# Reading a nanobody's interface with an ArsR-type protein

The starting design was a 126-residue nanobody that sat with all three CDR loops against its target, an HTH arsR-type domain-containing protein from Methanocorpusculaceae. All structures and binding effects described here were computed, not measured in a laboratory.

Target: MTEQIFKALGDATRLRIVALLMQRELCVCEVMDCLDLSQPNASRHLTILKNAGVLSGRKQAQWAYYKISETFPEELYQYLSKTAPEIPGYAAAIERLHNSTAAEKCGCTHEEKKS

Starting nanobody: QVQLQESGGGLVMTGGSLRLSCAVSGRSYRIHAIAWFRQAPGKEREFVSGMTWLIERTYSADSVKDRFTISRDKTKNTVYLQMNSLKPEDTAVYYCAAIRNLRPNGLFIAGEYDYWGQGTQVTVSS

Predicted starting complex, target first:
Amino acid sequence: MTEQIFKALGDATRLRIVALLMQRELCVCEVMDCLDLSQPNASRHLTILKNAGVLSGRKQAQWAYYKISETFPEELYQYLSKTAPEIPGYAAAIERLHNSTAAEKCGCTHEEKKS
Amino acid sequence: QVQLQESGGGLVMTGGSLRLSCAVSGRSYRIHAIAWFRQAPGKEREFVSGMTWLIERTYSADSVKDRFTISRDKTKNTVYLQMNSLKPEDTAVYYCAAIRNLRPNGLFIAGEYDYWGQGTQVTVSS
Repeated sequence: MTEQIFKALGDATRLRIVALLMQRELCVCEVMDCLDLSQPNASRHLTILKNAGVLSGRKQAQWAYYKISETFPEELYQYLSKTAPEIPGYAAAIERLHNSTAAEKCGCTHEEKKS
Repeated sequence: QVQLQESGGGLVMTGGSLRLSCAVSGRSYRIHAIAWFRQAPGKEREFVSGMTWLIERTYSADSVKDRFTISRDKTKNTVYLQMNSLKPEDTAVYYCAAIRNLRPNGLFIAGEYDYWGQGTQVTVSS
């Protein structure tokens, strides 16, 4: 498990994906838009992260959503949250996330959460 | 699990200032945002001011944006609401609330918030 996690995080793109998901839950379309990735490329990275236990995924209707796994080690989460701003491309990805309309264009819904 | 505890409420005269505090404990590093809401007697809970947790981007309701400021002290793990130029209309119970999984525009919606404090009363007299 620990070895798998470090192997999954040993990639610049996957570190950027994790940094985005520390902001909020995202669907594949949002990851694609924020990091300028093709769907196959984004899906491959997300699958690697999910299989390593870094992310958890869920589906609703035809959409896949991702968040940092509840079982992801707390100490690694804290380390990454402190070092995320130093990841190359972080500021650009965060700015794109805040300006993104990808969820609306793709039709991703955020109606899972009840008050 | 996140626990939120408000303090700093009280009675203040119109034009006065007050600073509310929200002590945050538990697994707070995994929340996405925190906000202040308020509820006056007979009214619904309304958004006052909020902050994204990691980047600390701030948002405030139009009615308070020139008078209220949200801020955070990471060393004390405490969020503040500085309220200046208070008006009788600001009289309400003020709540601190946190979102674990923030969705677009979810910051402004009380129903999106997972954790709530017990509230602190602010009364502005004329």

Numbering is sequential along each chain, with no antibody scheme. CDR1 lay along the target helix bearing E74, Y77 and Q78. CDR2 reached from target M22 to I94 and H98, while CDR3 met target R24, E70 and H110. This design was the initial baseline.

## CDR3 and the CDR2 patch

The mutant L102A+D114P changed a leucine resting on target R24 and an aspartate with no lasting target contact. It ranked worse. The nanobody could not be placed reliably, perhaps because alanine offered less packing or proline strained the loop's base.

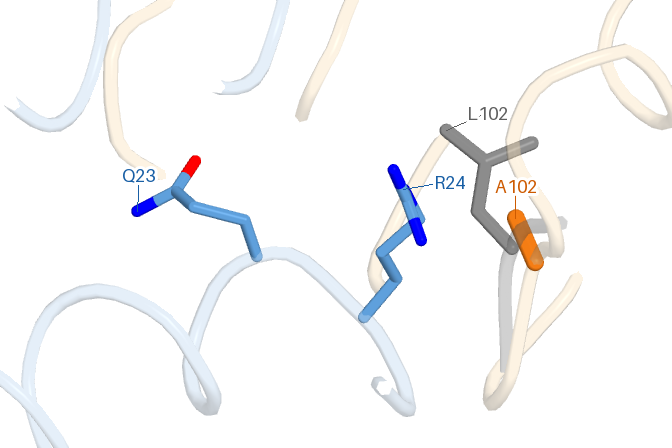
L102A near target Q23 and R24, with the old side chain gray, the new one orange and target residues blue. The close-ups each come from a single predicted structure, whose polar contacts are dashed; the description keeps to bonds found in a majority of the models.

In I55F+R103L, the old isoleucine had touched target Q23 and I94, and the arginine had lain against H110, near the target's positive R58. This was a poorer predicted binder, with an uncertain pose. Any relief of charge repulsion was apparently outweighed.

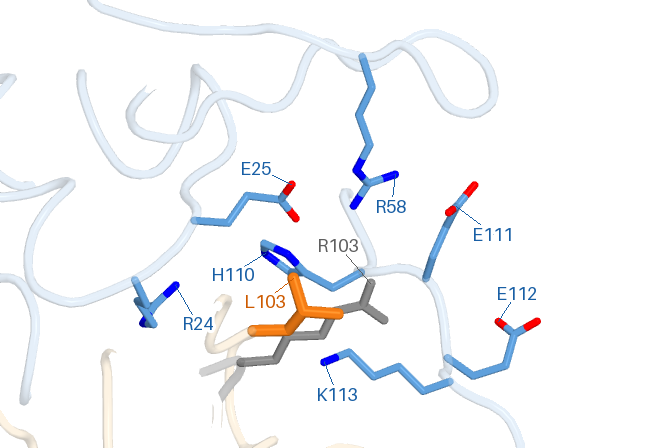
R103L beside target E25, R58 and H110.

I99D+R103Y replaced the same arginine, along with an isoleucine that had no regular partner on the target. The calculation strongly disfavored it and gave no dependable placement. A new charge at 99 might have disturbed CDR3, though the tyrosine could equally have been responsible.

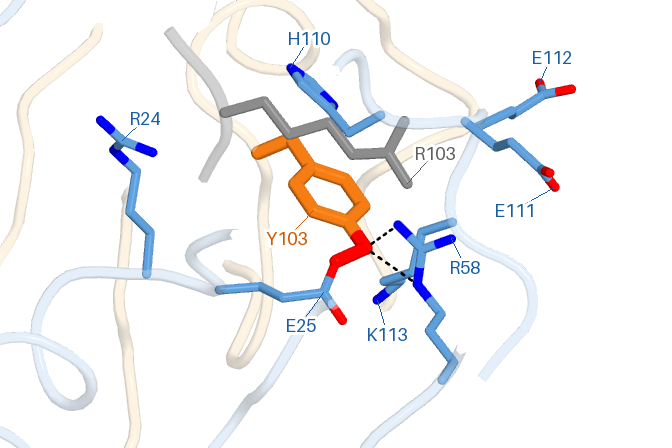
R103Y with target E25, R58 and H110.

L54W+R57L altered a leucine nestled against target M22, Q23 and S81 and an arginine hydrogen-bonded to target H98. The pair was predicted to impair binding. No clear pose emerged, but tryptophan may have been too bulky, and leucine's side chain cannot hydrogen-bond.

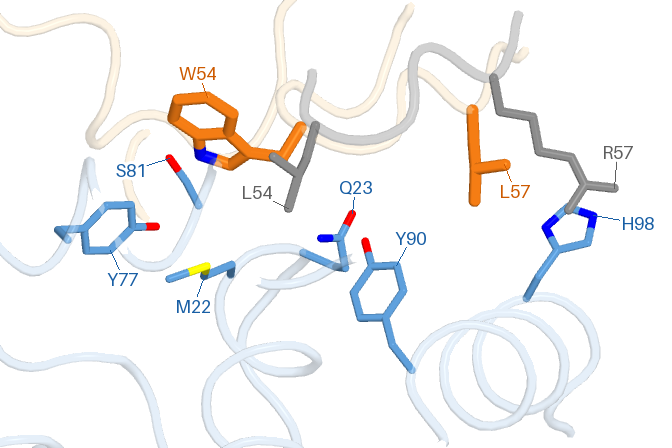
L54W+R57L among target M22, Q23, S81 and H98.

## CDR1 and the surface around target R24

R30G+L54Y changed that leucine and an arginine that had leaned on target Y77 while hydrogen-bonding to the backbone of I68 and S69. It ranked far worse, and its position was unresolved. Glycine's lack of a side chain and crowding by tyrosine were both plausible causes.

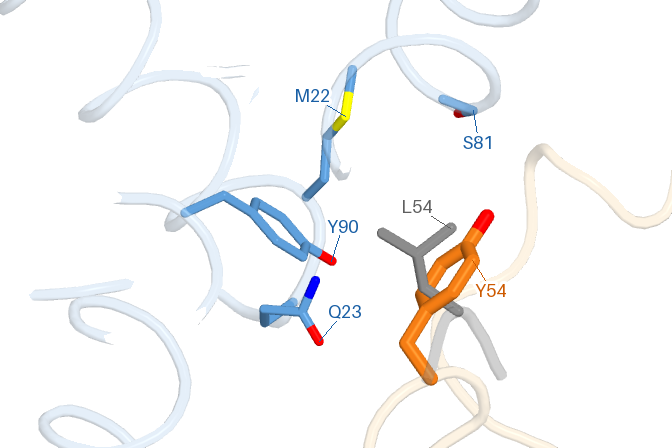
L54Y near target M22, Q23 and S81.

R30H+R103F put rings in place of the arginines lying on target Y77 and H110. The result was a much poorer predicted binder with no trustworthy pose. Neither ring has arginine's reach or array of hydrogen-bond donors, which may have mattered at either site.

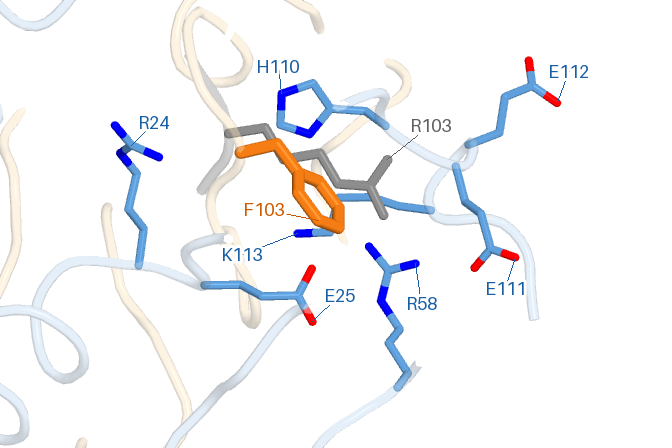
R103F beside target R58 and H110.

H32R+I55S replaced a histidine touching target Q23 and R24 and the isoleucine on target Q23 and I94. The calculation disfavored it, leaving the contacts uncertain. Arginine might have been repelled by R24, and serine offered little surface for I94.

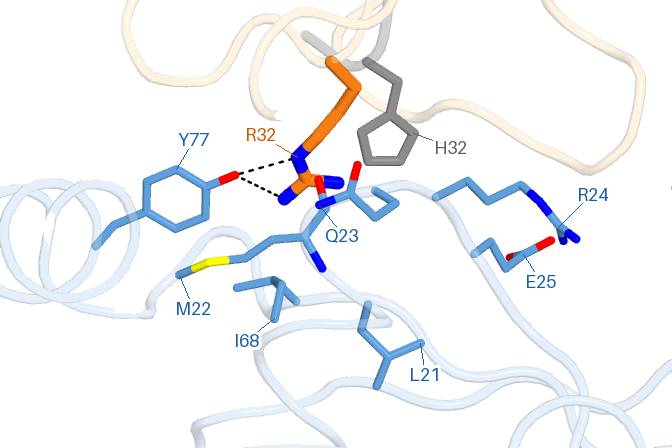
H32R among target M22, Q23, R24 and Y77.

L102Y+P104V changed two residues that had rested on target R24, the proline also meeting H110. It was predicted to impair binding severely. With no reliable pose, I could only suspect excess bulk at 102 or loss of proline's backbone restraint.

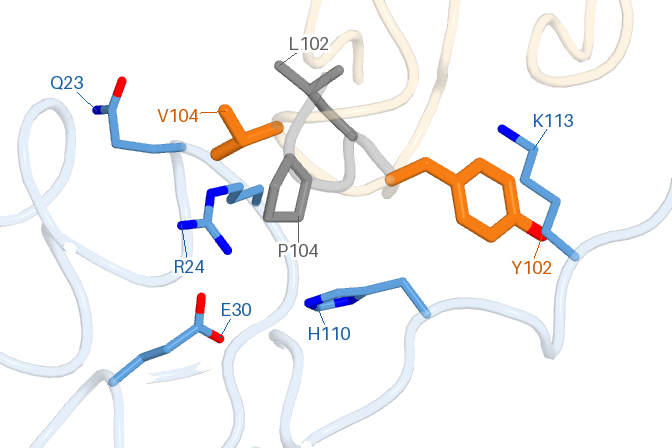
L102Y+P104V overlaid on the baseline pose, near target R24, E30 and H110.

H32Q+R100K replaced the histidine beside target Q23 and R24 and the arginine salt-bridged to target E70. This mutant ranked better and became the baseline. Q32 hydrogen-bonded to the target backbone at L21 and M22, and K100 kept the salt bridge. Binder N101 gained a hydrogen bond to E70, while R30 lost its bond to target I68. Glutamine's flexible amide may have suited the exposed backbone, although neither replacement was tested alone.

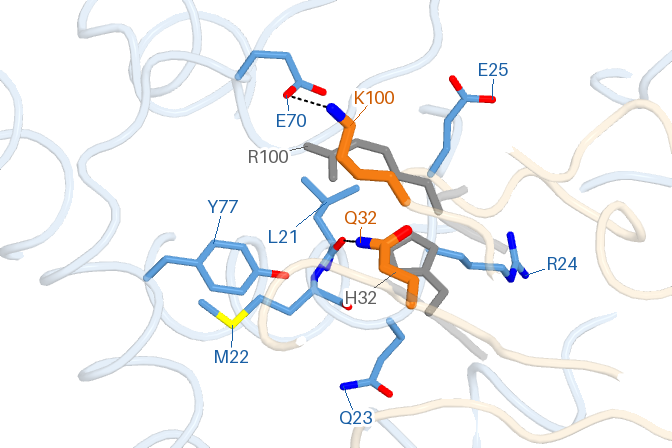
H32Q+R100K with target L21, M22, Q23 and E70.

Q32R+P104E exchanged that backbone-bonded glutamine and a proline that now only grazed target R24 and E25. It was strongly disfavored by the calculation. R32 still hydrogen-bonded to the target's M22 backbone and also to Y77. Binder E104 lay against target R24 and H110 but close to the negative E30, so repulsion or a looser loop may have outweighed the new contacts.

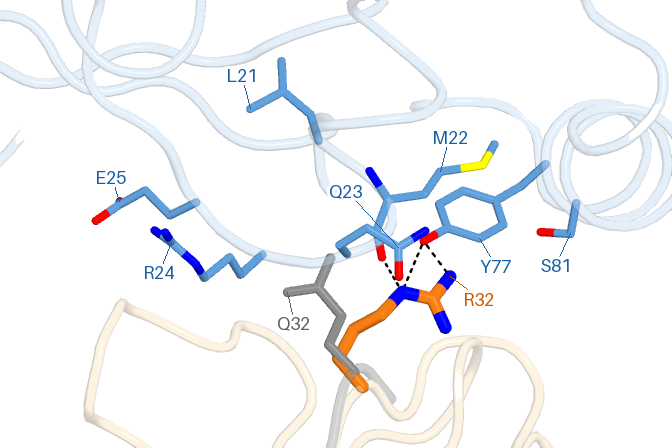
Q32R near target L21, M22 and Y77.

## Loop contacts along the target's strands and helices

R57K+N101G altered the arginine bonded to target H98 and the asparagine that touched target K67 and bonded to E70. It ranked far worse, with no settled placement. Lysine's shorter reach or the missing amide could have cost hydrogen bonds.

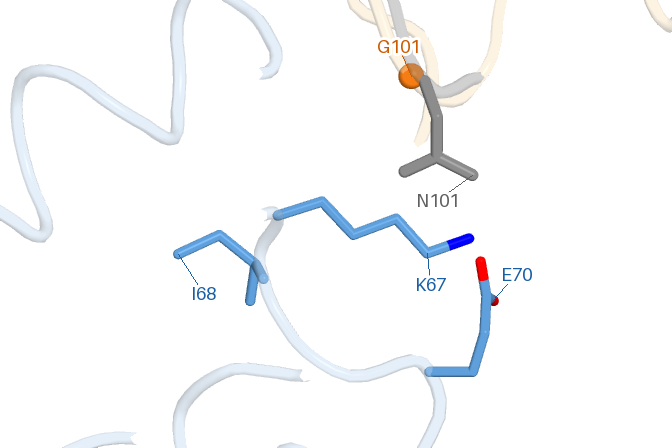
N101G superimposed on the baseline pose, beside target K67, I68 and E70.

In Y29W+L102D, the tyrosine had hydrogen-bonded to target E74 and touched Q78. The leucine had covered target R24 and paired backbone to backbone with E25. This was a poorer predicted binder. The pose shifted, and although W29 kept the E74 bond, binder Q32 lost its backbone partners. D102 landed against target K67 near E70, where like charges probably repelled.

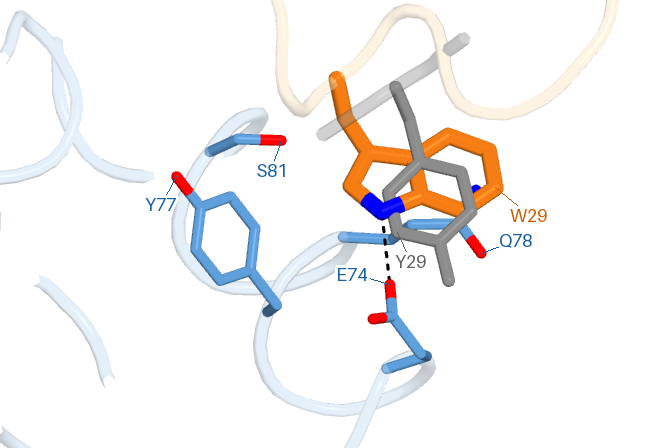
Y29W against target E74, Y77 and Q78.

Q32K+L102K replaced the glutamine bonded to target L21 and M22 and the leucine on target R24. The calculation heavily disfavored it and found no convincing pose. Added positive charge near R24 was a plausible cause.

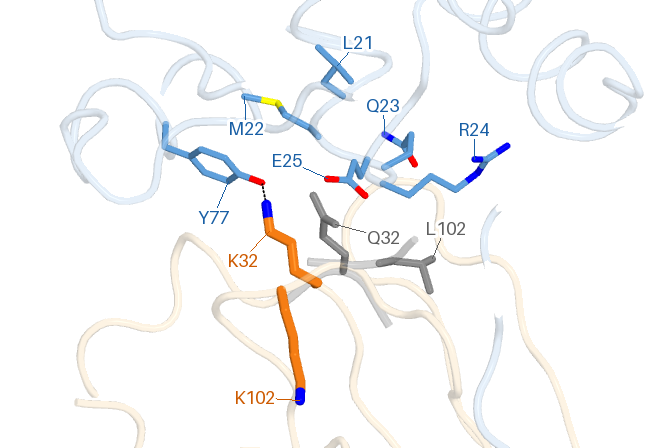
Q32K+L102K around target M22, R24 and E25.

## CDR3 shape and the flanking helices

I99P+N105G changed two residues without persistent target contacts. It was predicted to improve binding and was carried forward. P99 still had no steady partner, and G105 merely brushed target T109. Binder R57 gained a salt bridge to target E95 and L54 met Q23, while Q32 traded its backbone bonds for packing against target R24. The replaced residues' contacts did not explain the gain, which may have come from loop shape.

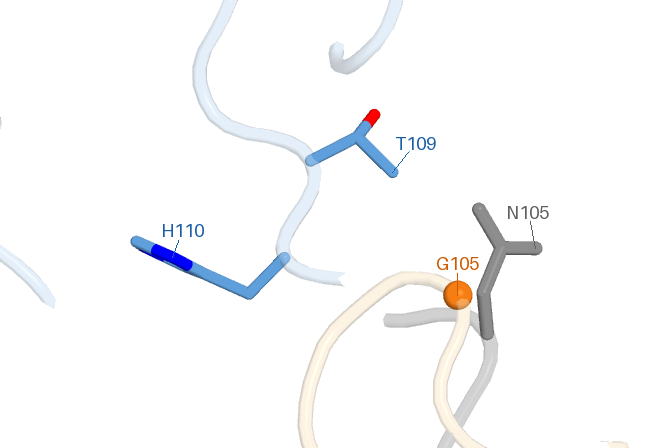
N105G beside target T109 and H110.

I55T+R57Y replaced an isoleucine now lying on target Y90 and I94 and the arginine that bridged to target E95 and touched H98. The calculation favored it, making it the new baseline. T55 hydrogen-bonded to target Q23 while still touching I94, and Y57 covered I94 and H98. These contacts apparently made up for the salt bridge and for packing lost by binder L54 and N101.

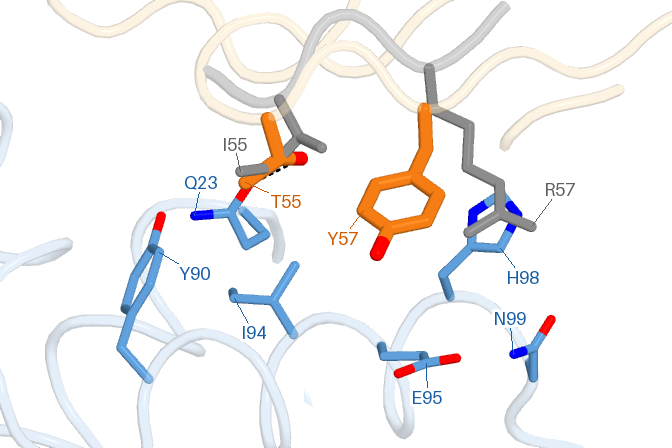
I55T+R57Y among target Q23, I94, E95 and H98.

R30I+P104Q changed an arginine that by then bonded to the target backbone at S69 and F72, salt-bridged E74 and rested on Y77. The proline had sat against target E30 and Y65, with a backbone hydrogen bond to H110. The mutant ranked worse. I30 made no lasting contact, Q104 touched target R24 and A103 instead, and binder R27 lost its bridge to E74. Losing either original set of contacts could have accounted for the decline.

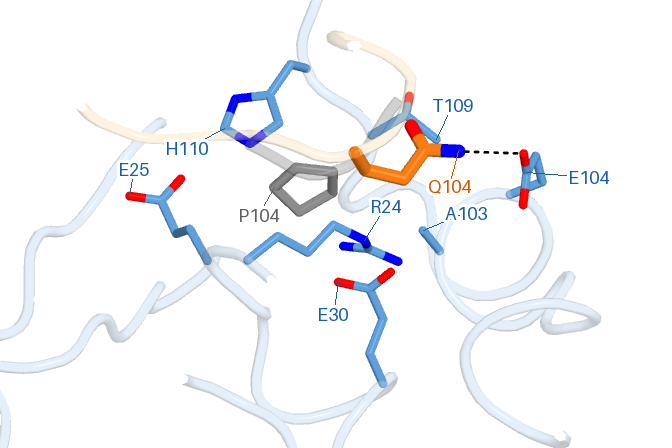
P104Q near target R24, E30, A103 and H110.

## What the target wants

The best design carried H32Q+I55T+R57Y+I99P+R100K+N105G. It ranked far better than the start, with a confidently predicted interface.

Its sequence: QVQLQESGGGLVMTGGSLRLSCAVSGRSYRIQAIAWFRQAPGKEREFVSGMTWLTEYTYSADSVKDRFTISRDKTKNTVYLQMNSLKPEDTAVYYCAAPKNLRPGGLFIAGEYDYWGQGTQVTVSS

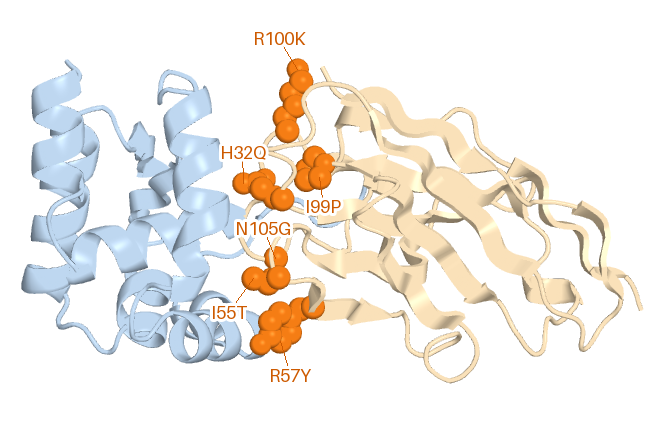
The final complex, with the target pale blue, the binder pale orange and side chains differing from the start as orange spheres.

Replacements always came in pairs, so preferences at single positions remain inferences. In CDR1, the predictions favored keeping R27, Y29 and R30 around target E74, with R30 long enough to donate hydrogen bonds to the backbone. At 32 they favored neutral glutamine, even though its backbone bonds did not last.

In CDR2, they favored leucine at 54 against target M22 and S81, threonine at 55 to combine packing with a hydrogen bond, and tyrosine at 57 over target I94 and H98. The unchanged Y59 also bonded to H98.

In CDR3, they favored P99 with G105, and an intact N101, L102, R103 and P104 against target R24, E25, E30, Y65 and H110. Despite the nearby target R58, R103 ended up touching E25 and hydrogen-bonding to H110, and every mutant lacking it ranked lower.

The predictions argued against large aromatics at 54, positive charge at 32, acids at 102 or 104 near the target's glutamates, and giving up R30 or P104.